Redesigning a minibinder for a DUF2846 protein

The target, a DUF2846 domain-containing protein from a Verrucomicrobiota bacterium (possibly just one domain of it): MQSHRLLILAGLLIGITGCALKPPPWAGGWKKAQAPPETALVYFFRPRSPVATAVSADVQDNAVNLGTLSDGTYFVYHARPGTHAFMLITNSVAIQPLRARAGMTYYLRGRLEQIGSHYPPHLTMVSPLEGQAAIRHLERLDYGE

The starting binder, 63 residues long: DEKEEIEEILERILLAIIKYMKKMAKKGKLSASMARSFLKAFRRVRRKLRKAGWIDPEYEAEQ

The two are predicted to dock like this:
């Protein structure tokens, strides 16, 4: 039954649209811009594997491109606090949500499978111990640091 | 306070969108283009709420 999906999407459109038309009672106390919040560190890494070695995968945060993961590489991203939909993309998509907290460090492991001409990606949060150990043996890429 | 409640609601909506997209991806029915469309639509609505003062302003560099 897909009625719950339609209700969720409809509730999003109706409720949020209605709220956006009328300012709240407290709106006069807000400043137009604020200083940037402290960020979180997010490591994206891809352990070496004999599978899909020549295939790279794109990494995105809420549909904004961050970089690519090739075999045996990693990079670091400064994420704003809040909820992120991280994606690892080949000819298909893996999604890993993360509720990022300021000052915290997170490690997201990317892996690819091969099924014929398809390379299903996997993106999984791992412990800092596992992440730190893994990246010591990987090549660091630099995407706008 | 009410701003924190609105941001919590937005977070739950985003997580629901993600859950739906993950279900579609499992069935082989989610493309990168579709995933970007869902997330861009959410970002547009959030931007409208911020602009109207319902949630905290974000940095001026936001696109």
């Amino acid at each position: 039954m897909q009625s719950h999906r339609l209700l969720i999407l409809a509730g999003l459109l109706i409720g949020i649209t209605g709220c956006a038309l009328k300012p709240p009672p407290w709106a006069g106390g807000w400043k137009k811009a604020q200083a940037p919040p402290e960020t979180a560190l997010v490591y994206f890494f891809r352990p070496r594997s004999p599978v899909a070695t020549a295939v790279s995968a794109d990494v995105q945060d809420n549909a904004v491109n961050l970089g690519t993961l090739s075999d045996g590489t990693y990079f670091v991203y400064h994420a704003r606090p809040g909820t992120h939909a991280f994606m690892l993309i080949t000819n298909s998509v893996a999604i890993q949500p993360l509720r990022a907290r300021a000052g915290m460090t997170y490690y997201l492991r990317g892996r690819l499978e091969q099924i014929g001409s398809h390379y299903p990606p996997h993106l999984t949060m791992v412990s800092p111990l596992e992440g730190q150990a893994a990246i010591r043996h990987l090549e660091r890429l630099d995407y706008g640091e | 306070d009410e701003k924190e409640e609105i941001e919590e609601i937005l977070e739950r909506i985003l997580l629901a969108i993600i859950k739906y997209m993950k279900k579609m991806a499992k069935k082989g029915k989610l493309s990168a283009s579709m995933a970007r469309s869902f997330l861009k639509a959410f970002r547009r609505v959030r931007r409208k709420l911020r602009k109207a003062g319902w949630i905290d302003p974000e940095y001026e560099a936001e696109q």

The binder's two helices lay against target strands bearing T83, A85, M87, I95, P97 and R99, and its tail ran beside a target loop containing W26 and W30. All structures and outcomes here are model predictions, so experiments might show something different. Each variant was compared with the parent sequence, the best design up to that point.

The first variant combined K3R and D56W. Binder K3 had rested on target W26, while D56, in the tail, had no lasting contact. The resulting complex was predicted to be about as tight as the parent's. R3 still lay on W26 and W56 found no steady partner, so the larger side chains apparently added little.

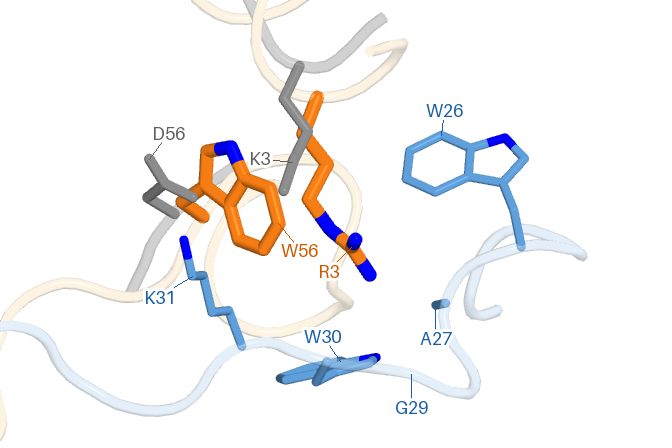
K3R and D56W near target W26 and W30, with old side chains in gray, new ones in orange and target residues in blue. In every panel, a dashed line is a polar contact in that particular model; the discussion ignores those that don't recur across predictions.

L15I altered a first-helix leucine that sat against target T83. With this change, the modelled complex was as stable as before. Isoleucine only grazed T83, suggesting that a close fit here was dispensable.

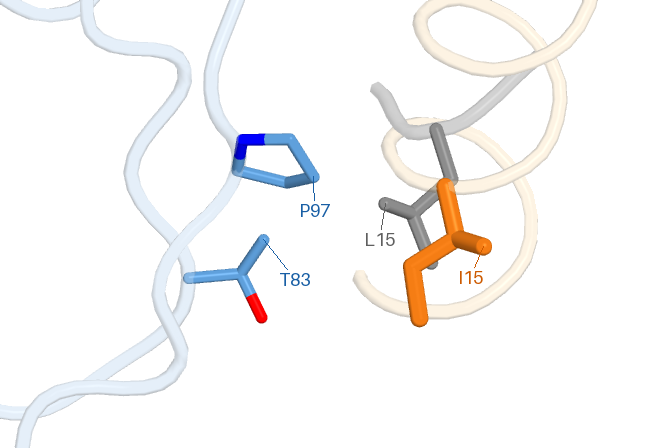
L15I beside target T83 and P97.

Next came K22E with W54L. Binder K22 had brushed target I95 and P97, while W54 lay against target K22, P23, P24 and W26 and hydrogen-bonded to that lysine's backbone. The pair left predicted binding essentially alone. The binder shifted, L54 lost the loop, and E22 and L30 settled on target P97 and I95, respectively. Those gains may have offset the loss.

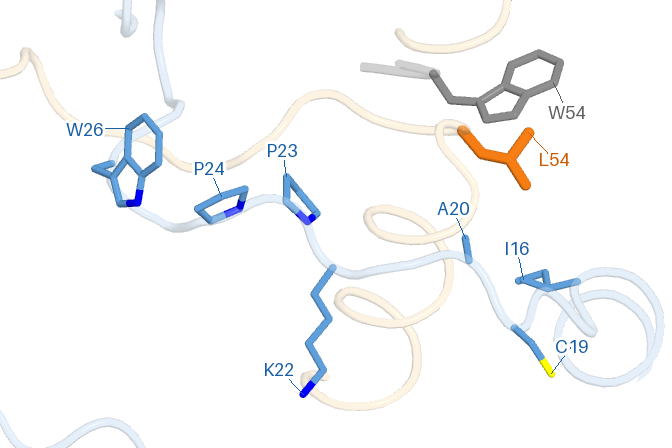
W54L near target K22, P23, P24 and W26.

The E60N variant replaced a tail glutamate that touched target A33. It was predicted to be the stronger binder and became the parent sequence. N60 itself only skimmed target R80 through T83, but the binder repositioned, and G53 and W54 gained backbone hydrogen bonds to target W30 and W26, respectively. The benefit probably came from this reseating of the tail.

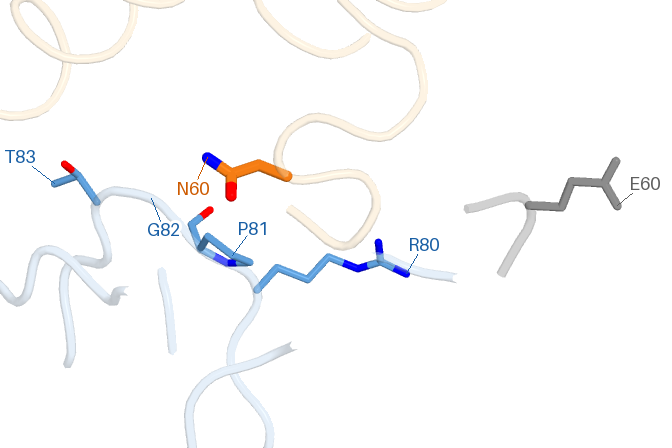
E60N near target R80 through T83, with the old binder laid onto the new pose.

E11M changed a first-helix glutamate that hydrogen-bonded to target T83 and formed a salt bridge with R99. The computed complex was looser than the parent's. Methionine lay against T83, P97 and L98, but could make neither polar interaction. The binder moved, and I6 came off target W26. Although binder E4 picked up salt bridges to R99 and R101, position 11 seemed to need a polar partner for the target.

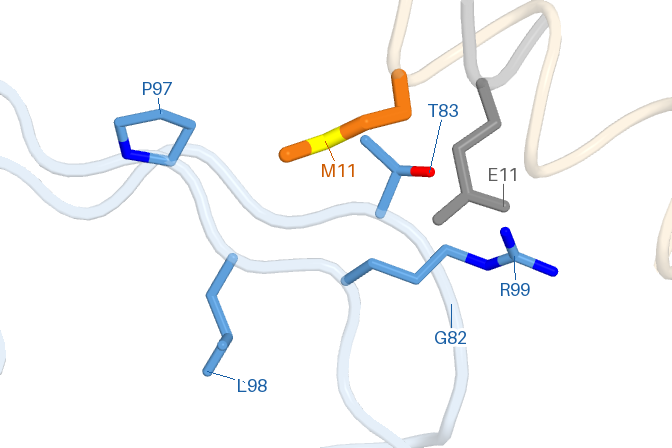
E11M among target T83, P97, L98 and R99.

N60Y and E62M went into the tail together, where N60 had only light contacts and E62 no steady ones. The complex was expected to be just as stable with both. Neither new side chain engaged the target, which suggests that the asparagine's own contacts had mattered little.

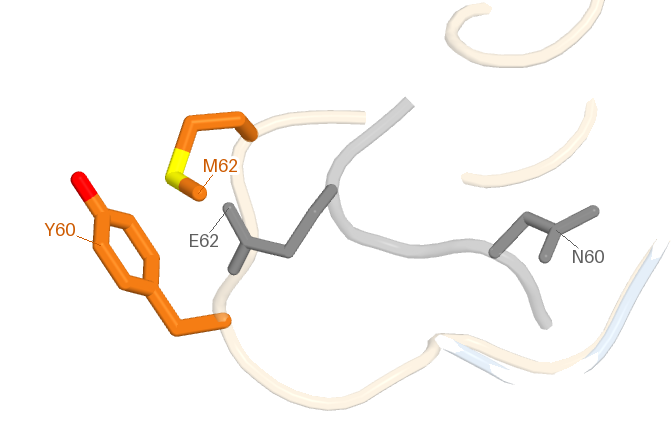
N60Y and E62M, with the old binder laid onto the new pose and no target residue close enough to draw.

L15I was then tried in the E60N background, where the leucine still leaned on target T83. It made no real difference to the predicted interaction. Isoleucine again scarcely reached T83. Binder E11 also lost its salt bridge to target R99, hinting that this bridge alone did not explain the glutamate's value.

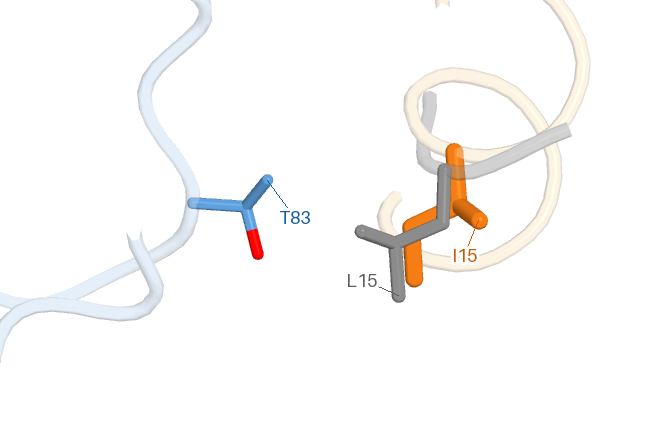
L15I next to target T83.

Another variant paired E7D with Q63D. Binder E7 had grazed target W30, and Q63, at the tail's tip, had grazed Y77. It was modelled as neither stronger nor weaker than the parent. Both shorter side chains lost touch with the target, and such faint contacts had probably contributed little.

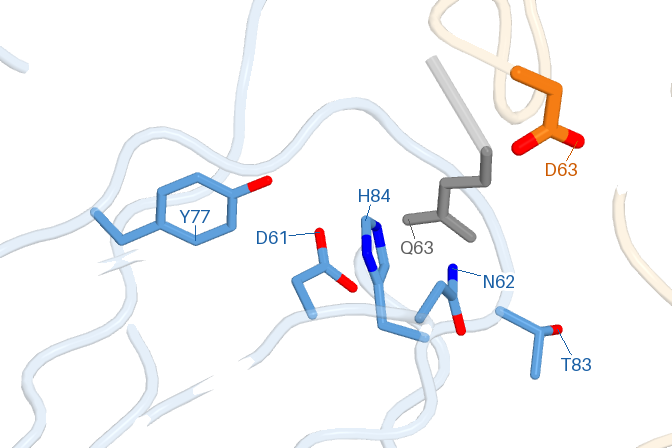
Q63D near target Y77 and H84.

D56F changed a tail aspartate that by now rested against target W30. This complex was predicted to be looser. Phenylalanine also lay on W30, and binder Y59 gained contacts, but W54 lost its backbone hydrogen bond to target W26. The ring may have disturbed the tail's new seating. That would fit D56W having been tolerated, alongside K3R, before position 56 reached the target.

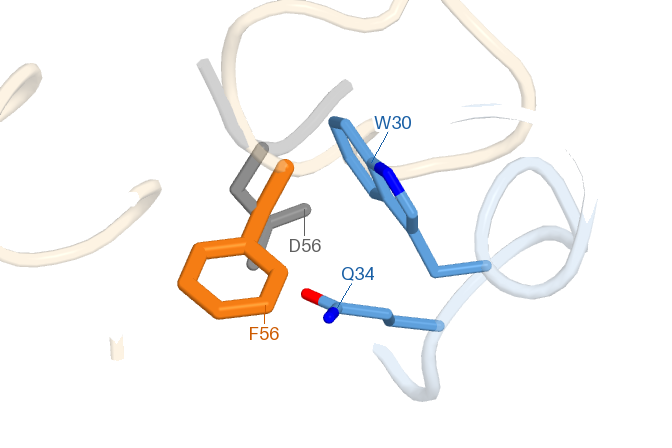
D56F beside target W30 and Q34.

E5Y replaced a first-helix glutamate with no regular target partner. Computed stability stayed about the same. Tyrosine found no partner either. Elsewhere, binder Q63 gained a hydrogen bond to target Y77 and the bridge from E11 to target R99 disappeared, with no evident net effect.

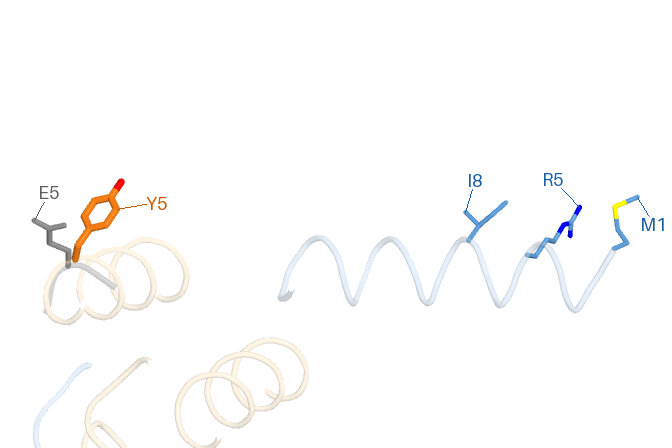
E5Y near target M1, R5 and I8.

E2Y and I6R altered two first-helix residues that both lay on target W26. Together they weakened the predicted interaction. Neither replacement held on to the tryptophan, binder K3 lost it too, and the second helix gave up contacts with target M87 and A63 as the binder moved. Trading a compact hydrophobic side chain for a long charged one at position 6 was a plausible cause, but the changes were not tested separately.

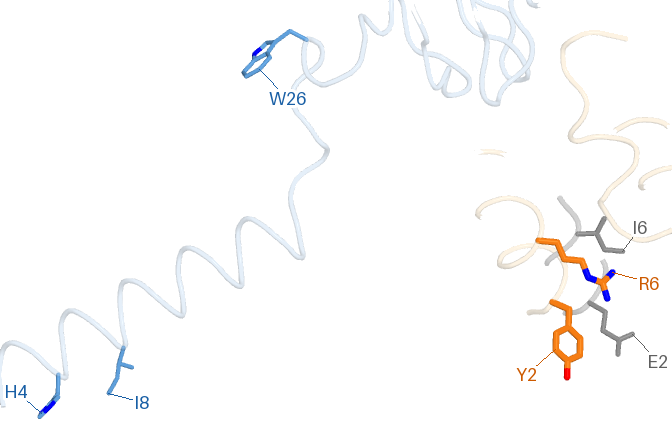
E2Y and I6R near target H4, I8 and W26.

The E5V variant returned to the unengaged glutamate at position 5. Its predicted affinity matched the parent's. Valine reached target L9, and binder A32 met target I89, but these small hydrophobic contacts were apparently too little to matter.

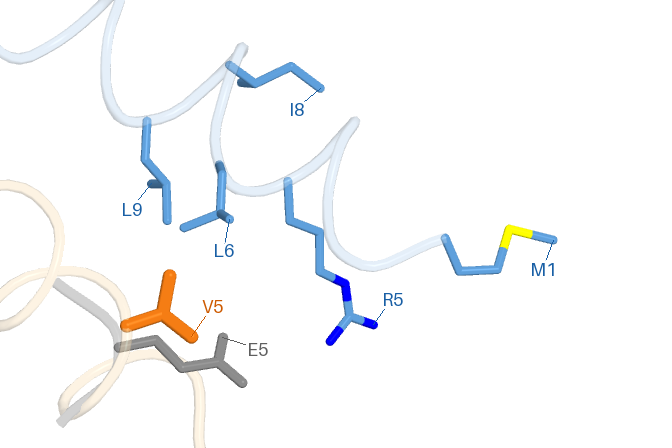
E5V near target R5, I8 and L9.

K40V came with E58D. Binder K40, in the second helix, had just reached target A63, while E58 lightly touched A33, P37 and R80. The modelled complex was no tighter or looser. Valine lost contact and aspartate hydrogen-bonded to the backbone of A33, perhaps an even exchange of minor interactions.

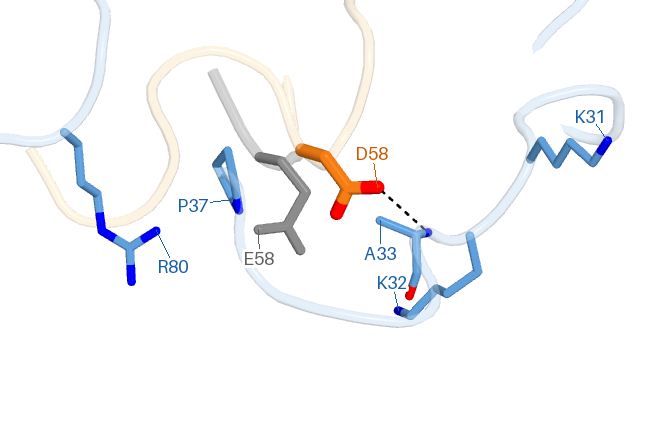
E58D near target A33, P37 and R80.

E5I and L14Q were introduced together. Binder E5 had no steady contact, and L14 sat against target T83. With both changes, the complex was predicted to be far more stable, and this became the parent sequence. Q14 stayed against T83 and added a hydrogen bond to its backbone, which a leucine side chain cannot make. The binder shifted, its K22 hydrogen-bonding to target Q96 and its A32 and K40 settling on target I89 and A63. Since I5 made no steady contact and other changes there had been neutral, glutamine was the likelier contributor, though no variant isolated it.

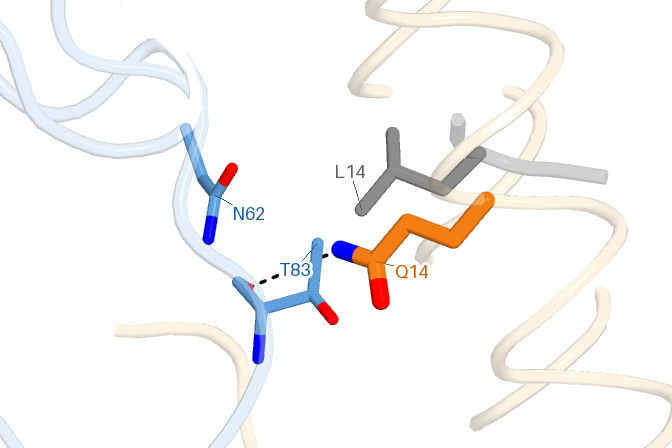
L14Q beside target T83 and N62.

W54L was next combined with Y59P. Binder W54 lay on target P24 and W26 and hydrogen-bonded to target K22 and W26, while Y59 rested on P36 and P37. The pair greatly weakened predicted binding. Neither new residue kept a steady contact, the binder moved, and its E2 and K3 came off target W26. Removing both aromatic rings probably released the tail, and proline may also have constrained its backbone. W54L had been tolerated with K22E in an earlier pose, so it could not be blamed alone.

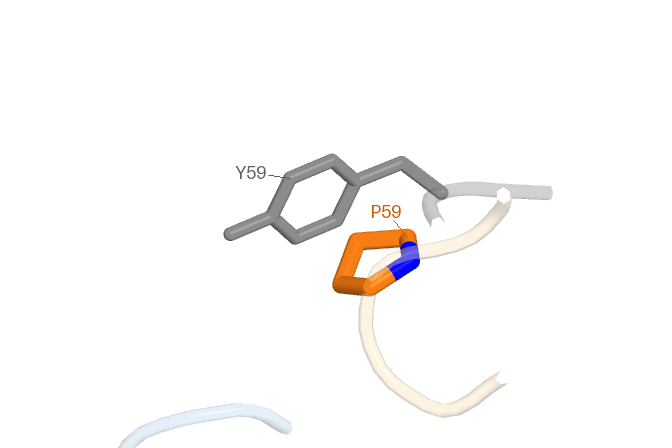
Y59P, with the old binder laid onto the new pose and no target residue close enough to draw.

The K22Q and R43K variant changed both helices. Binder K22 had touched target I95 and hydrogen-bonded to Q96, while R43 hydrogen-bonded to the backbone of target N62. It was predicted to bind more strongly and was kept. Q22 lay against I95 and P97 and hydrogen-bonded to the backbone of I95, whereas K43 had no lasting contact. A neutral amide pairing with the strand's backbone could explain the gain, although the two changes were only assessed together.

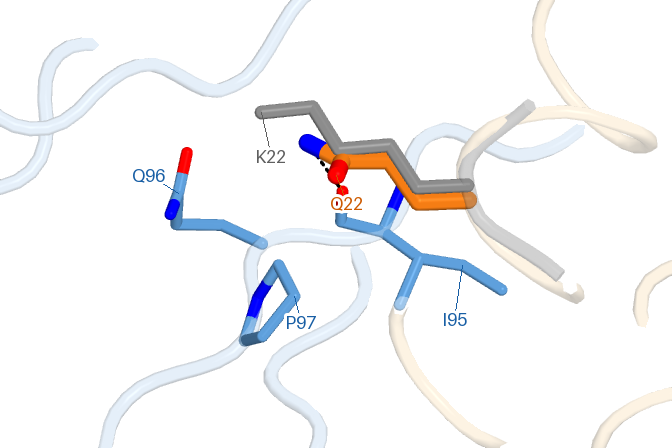
K22Q against target I95, Q96 and P97.

That variant was the best overall, predicted to bind far better than the starting design and with a confidently modelled interface. It carried E5I, L14Q, K22Q, R43K and E60N: DEKEIIEEILERIQLAIIKYMQKMAKKGKLSASMARSFLKAFKRVRRKLRKAGWIDPEYNAEQ

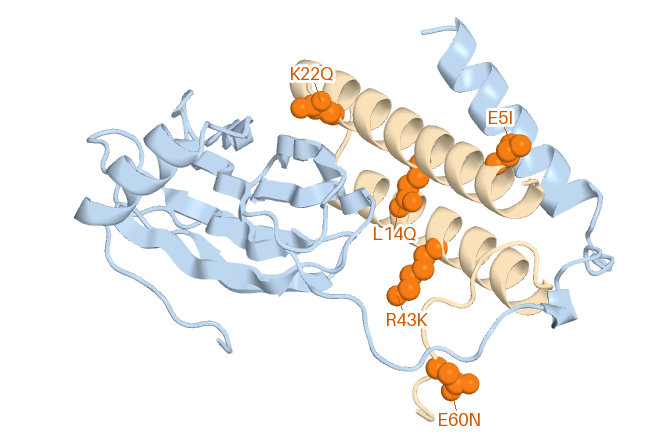
The final complex, with the target in pale blue, the binder in pale orange and side chains that differ from the start as orange spheres.

For this target, the predictions favor polar side chains that can hydrogen-bond along the strands: glutamate at binder position 11 by target T83 and R99, glutamine at 14 by T83, and glutamine at 22 by I95. Both glutamines arrived with a second change, and the hydrogen bond from Q14 was not evident in the final model. Beside them, binder I18, M21, A25, A32 and L39 supplied hydrophobic cover for target A85, M87, I89, V93, I95 and P97, though these binder positions were never varied.

At the target's W26 and W30 loop, the predictions favor keeping binder E2 and I6 against W26, a tail seated by backbone hydrogen bonds, and aspartate at 56, with the aromatic W54 and Y59 holding the neighboring prolines. They argue against methionine at 11, phenylalanine at 56, E2Y with I6R, and losing both tail aromatics at once. Bulk added where the binder did not reach the target brought no predicted benefit by itself.